Student: An aspartate in a loop of bacterial acylphosphatase, our target, lies against a phenylalanine of this nanobody binder.

Target: MVKKSIERLHATVFGRVQGVSFRFYTRDTASELDLTGWVANRYDGSVEVVAEGPRAALDRLLEFLHQGPPMARIDQVQHEYFPATGEFKHFTIE

Starting binder: EVQLVESGGGLVQPGGSLRLSCAASGFTISSSHAIGWVRRAPGKGEELVAFMLVKVGITDYADSVKGRFTISADISKNTAYLQMNSLRVEDTAVYYCAKLRFAYGQVYLHWGQGTLVTVSS

The two are predicted to dock like this:
């Protein structure tokens, strides 16, 4: 069996991040990185992301979250890494 | 049908170099999630030595080969490569090209037939 550490990134993105296609760009980016998980709008105006995969791919997704799509303004990205739960098959918009 | 055919293995002295090739068919490397190289040494399990997320150009390497091995792809030839430099006796193994997918916290692999690399004086 090939061993590879699979991790979880949990991030919350604050700023002008809803209504700017943020979730669409995040799903596309995560899918290109072979990550699983989800992205969702929160009632407080932030965007929440949970992603699982190899650390190198998660780091690239985090870089995207700090950049955001063209019309977004990113004020802050909070994040934490965990061991993966293994619960996700795909990356979806919630 | 997905197929991966490895070539380029052989006998080489320590400190030498080899370039392995992996011809892919049944899928396009540019549309795959990841492609990589796994090795199986006598009496040892499988080790993922390198992989590449082809669409985004991200590569990753096992610590045992970092700085000595380089994974690459030629999209026009639908072929992946592993450049192996500064080879050591412990690099002796059968090397497999693999299509990788990450899901459910696991790595899923579709393997080729393998090519033997022997590093010996």
């Amino acid at each position: 069996m090939v061993k590879k550490s699979i991790e979880r990134l949990h991030a919350t993105v604050f700023g002008r991040v809803q209504g700017v296609s943020f979730r669409f760009y995040t799903r596309d980016t995560a899918s290109e990185l072979d990550l699983t998980g989800w992205v969702a709008n929160r009632y407080d105006g932030s965007v929440e992301v949970v992603a699982e995969g190899p650390r190198a791919a998660l780091d690239r997704l985090l870089e995207f979250l700090h950049q955001g799509p063209p019309m977004a303004r990113i004020d802050q990205v909070q994040h934490e890494y965990f061991p993966a739960t293994g619960e996700f098959k795909h990356f979806t918009i919630e | 049908e997905v197929q991966l055919v490895e070539s380029g293995g052989g006998l080489v002295q320590p400190g030498g170099s080899l370039r392995l090739s992996c011809a892919a068919s049944g899928f396009t490397i540019s549309s795959s999630h990841a492609i990589g190289w796994v090795r199986r040494a006598p009496g040892k399990g499988e080790e993922l030595v390198a992989f590449m997320l082809v669409k985004v150009g991200i590569t990753d390497y096992a610590d045992s080969v970092k700085g000595r091995f380089t994974i690459s792809a030629d999209i026009s030839k639908n072929t992946a490569y592993l450049q192996m430099n500064s080879l050591r006796v412990e690099d002796t193994a059968v090397y497999y090209c693999a299509k990788l997918r990450f899901a459910y916290g696991q790595v899923y692999l579709h393997w080729g037939q393998g090519t033997l690399v022997t590093v010996s004086s």

Tutor: Those are target D34 and binder F102. Every structure and binding outcome here is predicted by a model, not measured in an assay.

Student: If we introduce G105R, should we expect the binder to improve?

Tutor: No, expect a steep decline. This CDR3 glycine grazes target I6 and G86, and with arginine there is no reliable pose. A long side chain may not fit there.

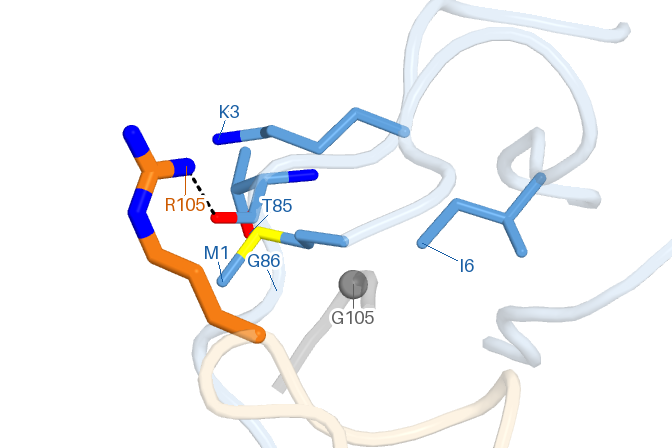
G105R near target I6 and G86, with the old side chain gray, the new one orange and target residues blue. In every panel, a dashed line is a polar contact in that particular model; the discussion ignores those that don't recur across predictions.

Student: What verdict would you give F51Y?

Tutor: Unfavourable; predicted binding goes down. In CDR2, F51 rests on target P54. Tyrosine keeps that contact and adds target K4, while binder K55 gains a salt bridge to target E32 and binder L48 leaves target V2. Extra contacts need not mean a better design.

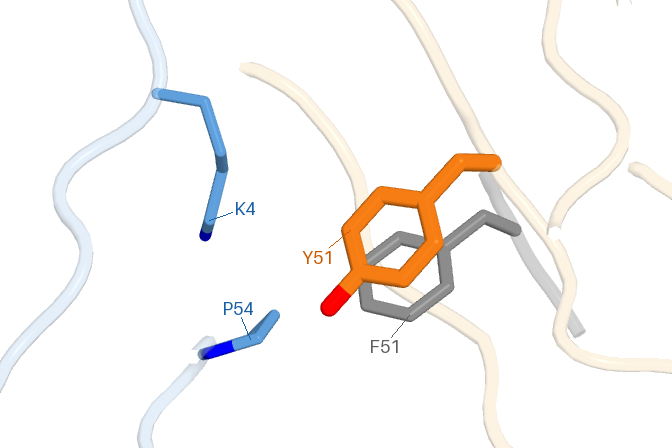
F51Y with target K4 and P54.

Student: Does the binder do better with F102L?

Tutor: No, it is predicted to be far worse. The CDR3 phenylalanine lies against target I6, D34 and P54, with a backbone hydrogen bond to D34. Leucine leaves the binder's placement uncertain, suggesting that hydrophobicity alone cannot replace the ring.

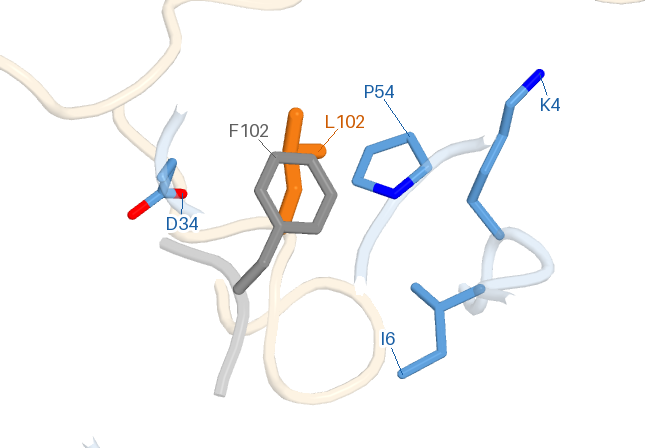
F102L with target I6, D34 and P54.

Student: My colleague thinks I58W binds more poorly than the running best. Is that true?

Tutor: Yes, much more poorly in the prediction. I58 in CDR2 sits against target helix residues A56 and R60. Tryptophan yields no dependable pose, perhaps because it is too bulky.

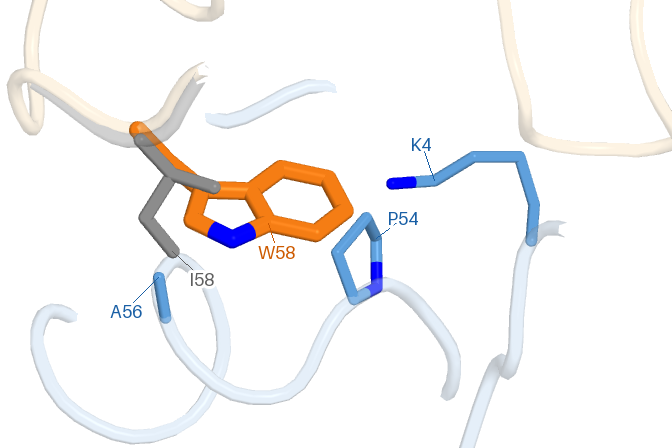
I58W near target K4, P54 and A56, with the old binder laid onto the new pose.

Student: Should we expect L53K to help?

Tutor: No, expect a large decline. L53 in CDR2 makes a hydrophobic contact with target L33. With lysine the model cannot place the binder confidently, plausibly because a charge suits that spot poorly.

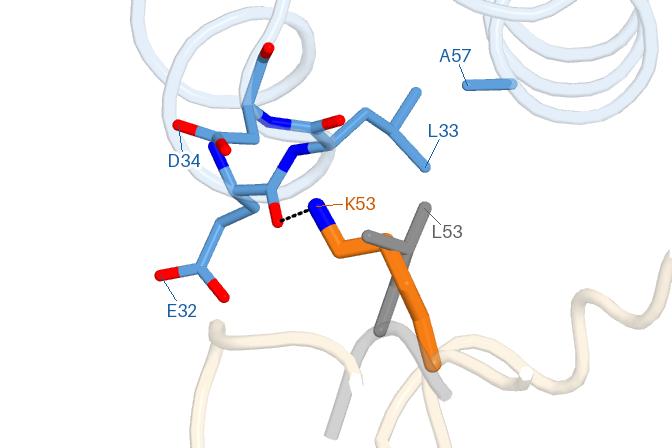
L53K with target E32, L33 and D34.

Student: What is your verdict on I58V?

Tutor: Favourable; predicted binding goes up, and this becomes the running best. Valine, one carbon smaller, still meets target A56 and R60. Binder K55 gains a salt bridge to target E32, and binder V56 a backbone hydrogen bond to target R60. CDR2 may settle closer, though both bonds also appear with F51Y and cannot alone explain the gain.

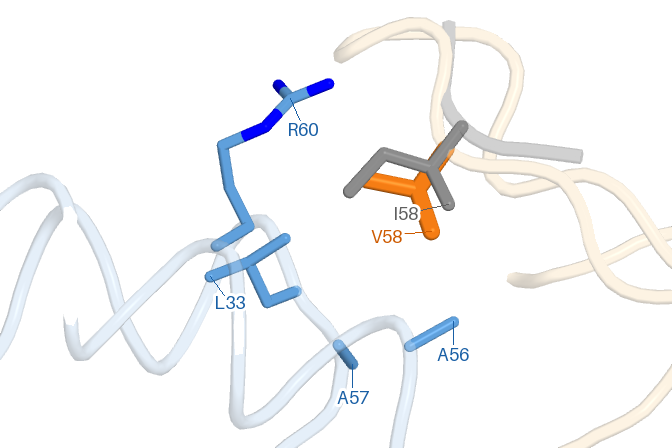
I58V with target A56, A57 and R60.

Student: Is binding better with F102S?

Tutor: No, it is computed to be far worse. Serine loses the ring's packing on target I6 and P54 and only brushes D34. The binder shifts, bringing its H33 onto target E32 and D34 but taking its F51 off target P54. The ring seems to anchor the pose.

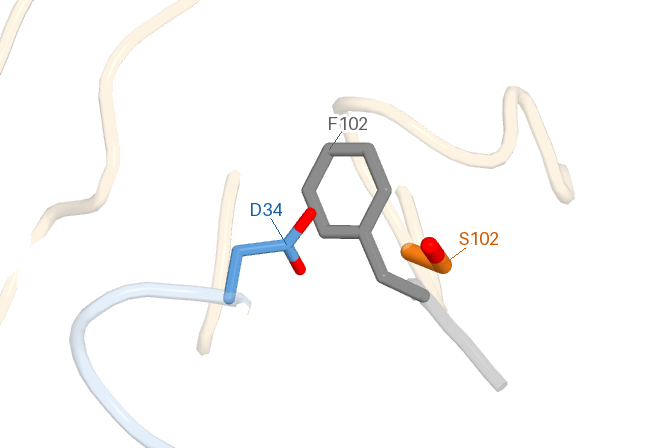
F102S near target D34, with the old binder overlaid on the new pose.

Student: Would L100H bind more poorly, as my colleague suspects?

Tutor: Yes, the predicted loss is large. L100 in CDR3 only skims target D34, yet histidine leaves no trustworthy pose. So faint a contact does not explain the drop.

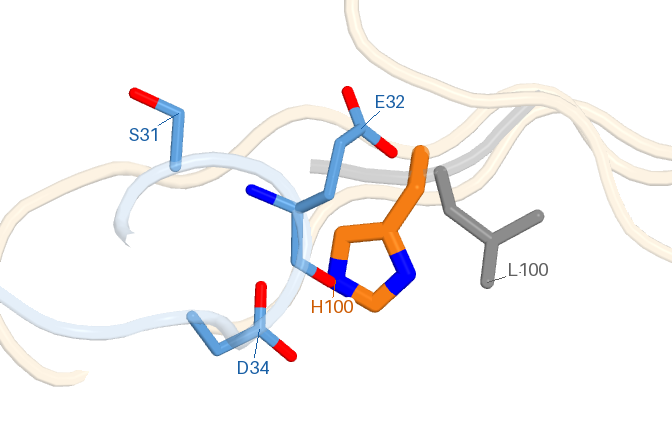
L100H near target S31, E32 and D34, with the old binder overlaid on the new pose.

Student: If we introduce F102H, should the binder improve?

Tutor: No, expect a decline. Histidine hydrogen-bonds to the side chain and backbone of target D34 but gives up target I6 and P54. The pose moves, and binder K55 loses its salt bridge. Polar bonds apparently do not repay the lost hydrophobic packing.

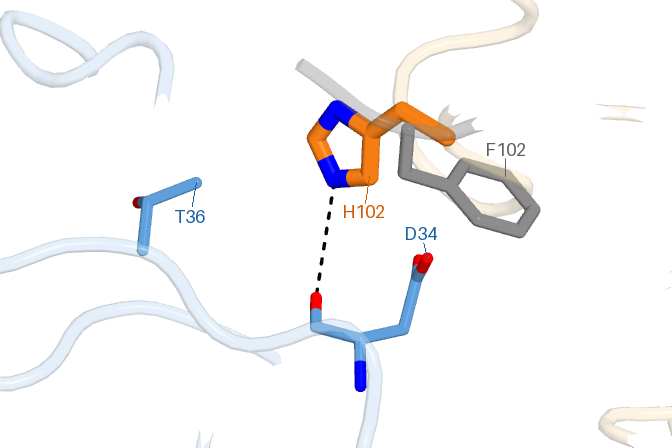
F102H near target D34 and T36, with the old binder overlaid on the new pose.

Student: How would you judge L53Y?

Tutor: Unfavourable; modelled binding falls. Tyrosine stays on target L33 and adds a hydrogen bond to its backbone. However, binder F102 loses target D34, and binder Y104 its backbone bond with target F88, so the larger residue may displace CDR3.

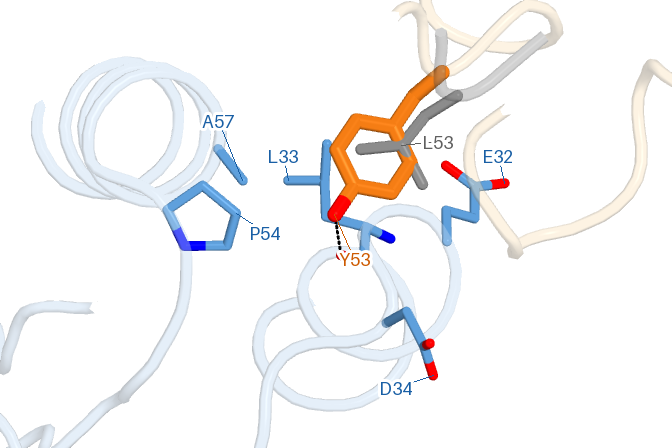
L53Y with target E32, L33 and D34.

Student: Does V107W make the binder better?

Tutor: No, far worse by prediction. V107 in CDR3 leans on target K4, and tryptophan gives no convincing docked arrangement. There may be room only for a compact side chain.

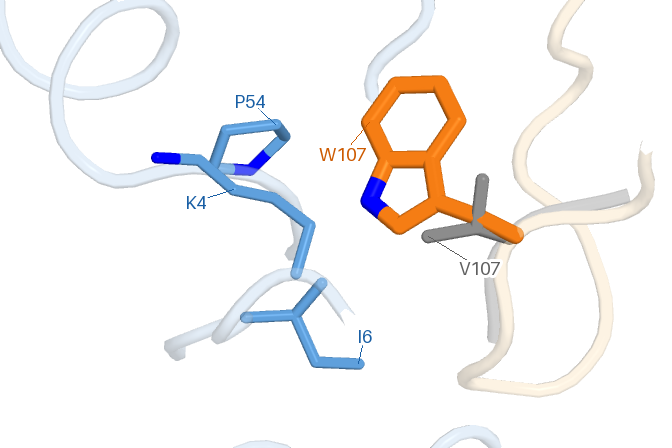
V107W with target K4, I6 and P54.

Student: My colleague expects G105E to trail the running best. Do you agree?

Tutor: Yes, predicted binding is far weaker. The glycine's light touch on target I6 and G86 gives way to an uncertain pose. Both charges now fare badly, which points toward size or backbone shape.

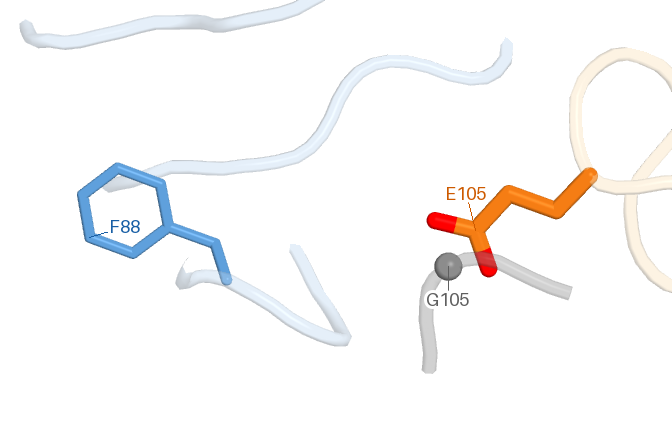
G105E near target F88, with the old binder overlaid on the new pose.

Student: Should we expect an improvement from S30Y?

Tutor: Yes, improvement is expected, and it joins I58V in the running best. Neither serine nor tyrosine at this CDR1 position touches the target consistently, so the contacts leave the gain unexplained.

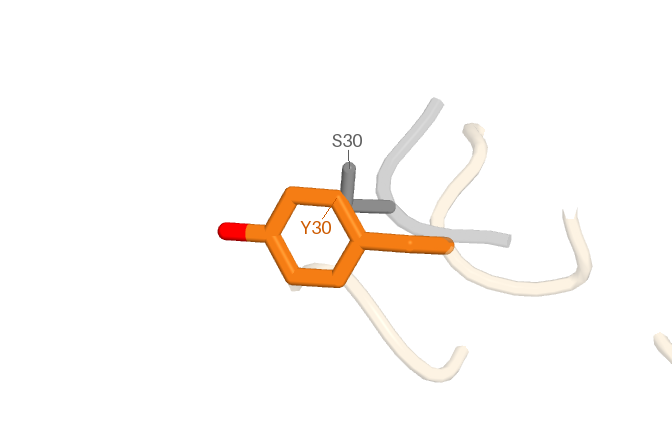
S30Y, with no target residue close enough to draw.

Student: What verdict does L100Y get?

Tutor: Unfavourable; predicted binding drops sharply. Tyrosine loses leucine's faint contact with target D34. Binder F102 also leaves target I6 and D34, and binder Y104 loses its bond with target F88. A ring here may distort CDR3.

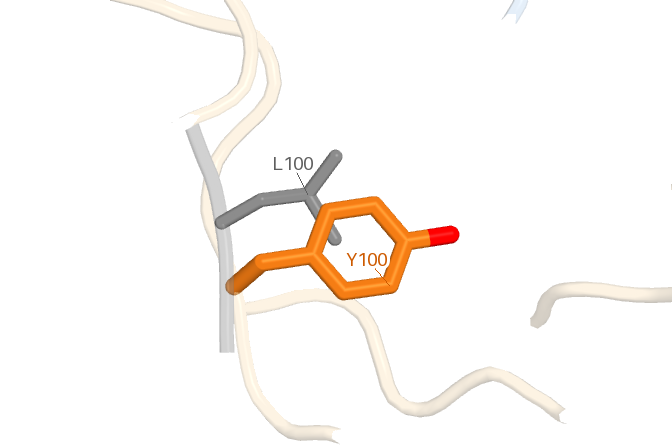
L100Y, with no target residue close enough to draw.

Student: Does the binder hold the target better with A103L?

Tutor: No, it is predicted to do worse. This CDR3 alanine nestles against target K89, whereas leucine only grazes target T36 and K89. Neighbouring binder Y104 loses its backbone bond with target F88, as though the added bulk lifts the loop away.

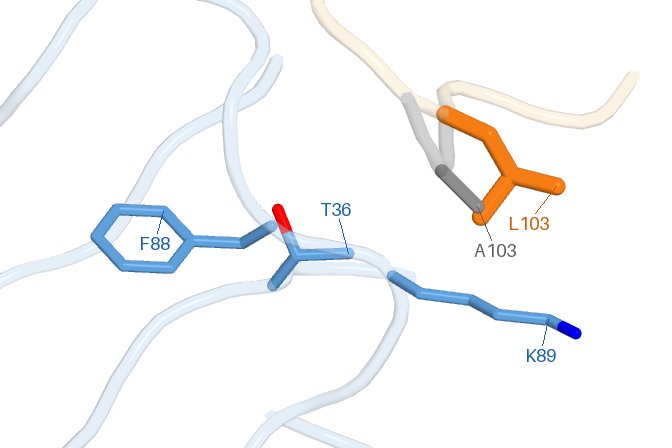
A103L with target T36, F88 and K89.

Student: My colleague thinks F51Y weakens the current running best. What is your opinion?

Tutor: The prediction agrees, and the loss in this trial is large. Both rings contact target P54, so the contacts offer no explanation. Burying a hydroxyl might be costly in both backgrounds.

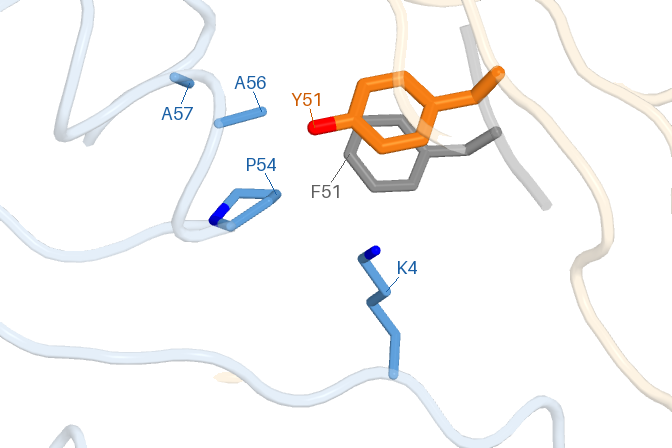
F51Y with target K4, P54, A56 and A57.

Student: If we introduce Y104R, should we expect a gain?

Tutor: No, expect a severe decline. This CDR3 tyrosine lies along target E87, F88 and K89, bonding backbone to backbone with F88. Arginine retains only K89, and binder F102 stops packing against target D34. The ring probably helps position the loop's backbone.

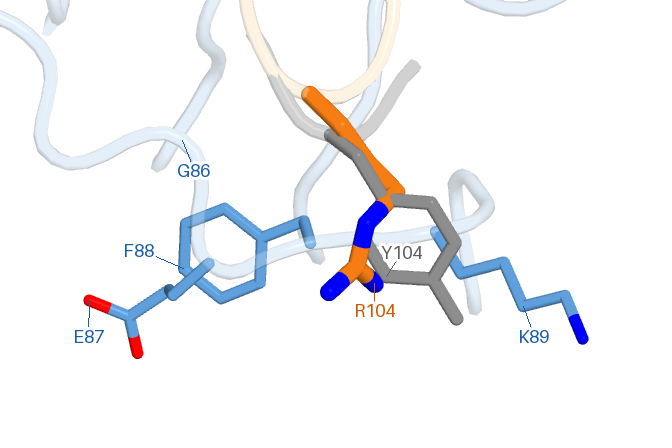
Y104R with target E87, F88 and K89.

Student: How do you rate G105A?

Tutor: Unfavourable; computed binding falls a long way. Adding just a methyl group beside target I6 and G86 leaves the pose unreliable. Together with arginine and glutamate, this suggests a very tight space or a backbone conformation that needs glycine.

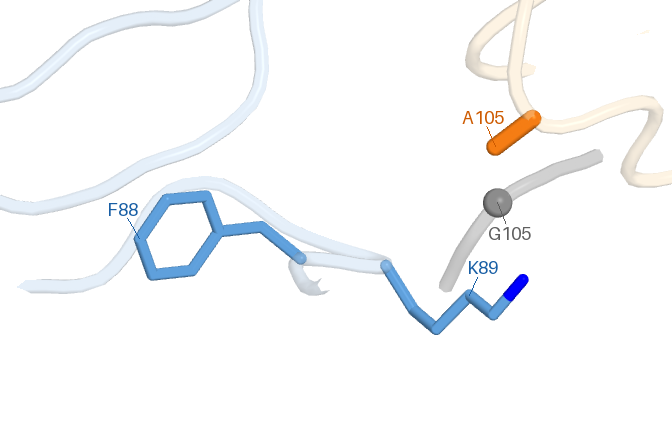
G105A near target F88 and K89, with the old binder overlaid on the new pose.

Student: Does the binder bind better with L100I?

Tutor: Yes, it is predicted to, and the substitution is kept. Isoleucine, like leucine, scarcely reaches target D34, so contacts do not explain the gain. Its branching near the backbone might steady CDR3 where the rings of histidine and tyrosine disturb it.

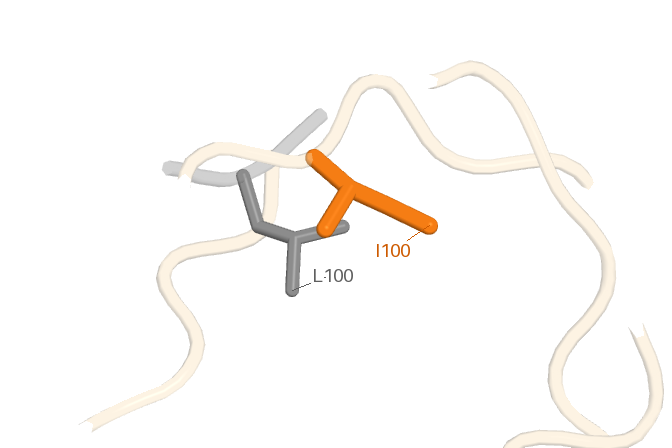
L100I, with no target residue close enough to draw.

Student: Which design ranks highest overall?

Tutor: S30Y+I58V+L100I, which is predicted to bind far better than the start, with a confidently modelled interface.

Final binder: EVQLVESGGGLVQPGGSLRLSCAASGFTIYSSHAIGWVRRAPGKGEELVAFMLVKVGVTDYADSVKGRFTISADISKNTAYLQMNSLRVEDTAVYYCAKIRFAYGQVYLHWGQGTLVTVSS

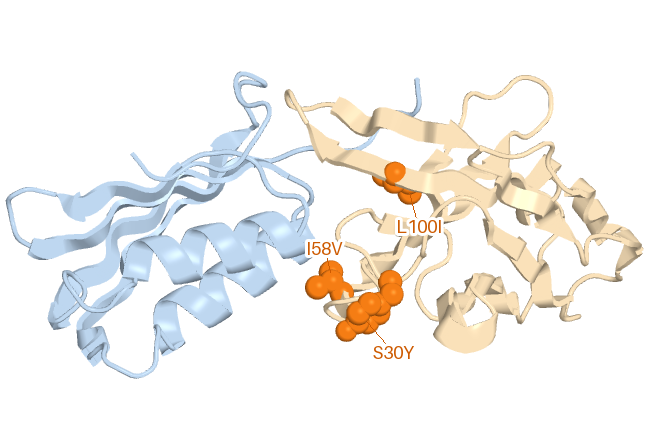
The whole final complex, target pale blue and binder pale orange, with side chains that differ from the start as orange spheres.

Student: What does this target want from a binder?

Tutor: The predictions favor two aromatic anchors in CDR3: F102 against target I6, D34 and P54, and Y104 along target F88 and K89. Around them they favor glycine at 105, small residues at 103 and 107, and isoleucine at 100.

In CDR2 they favor hydrophobic side chains of fitting size: F51 on target P54, L53 on target L33, and V58 on target A56 and R60. Binder K55 and D60 add salt bridges to target E32 and K4, though no substitution tests them. Tyrosine is preferred at binder position 30, for no visible reason.

They argue against replacing either anchor or the glycine, adding a hydroxyl at binder position 51, placing a charge at 53, or putting rings at 53, 58, 100 or 107.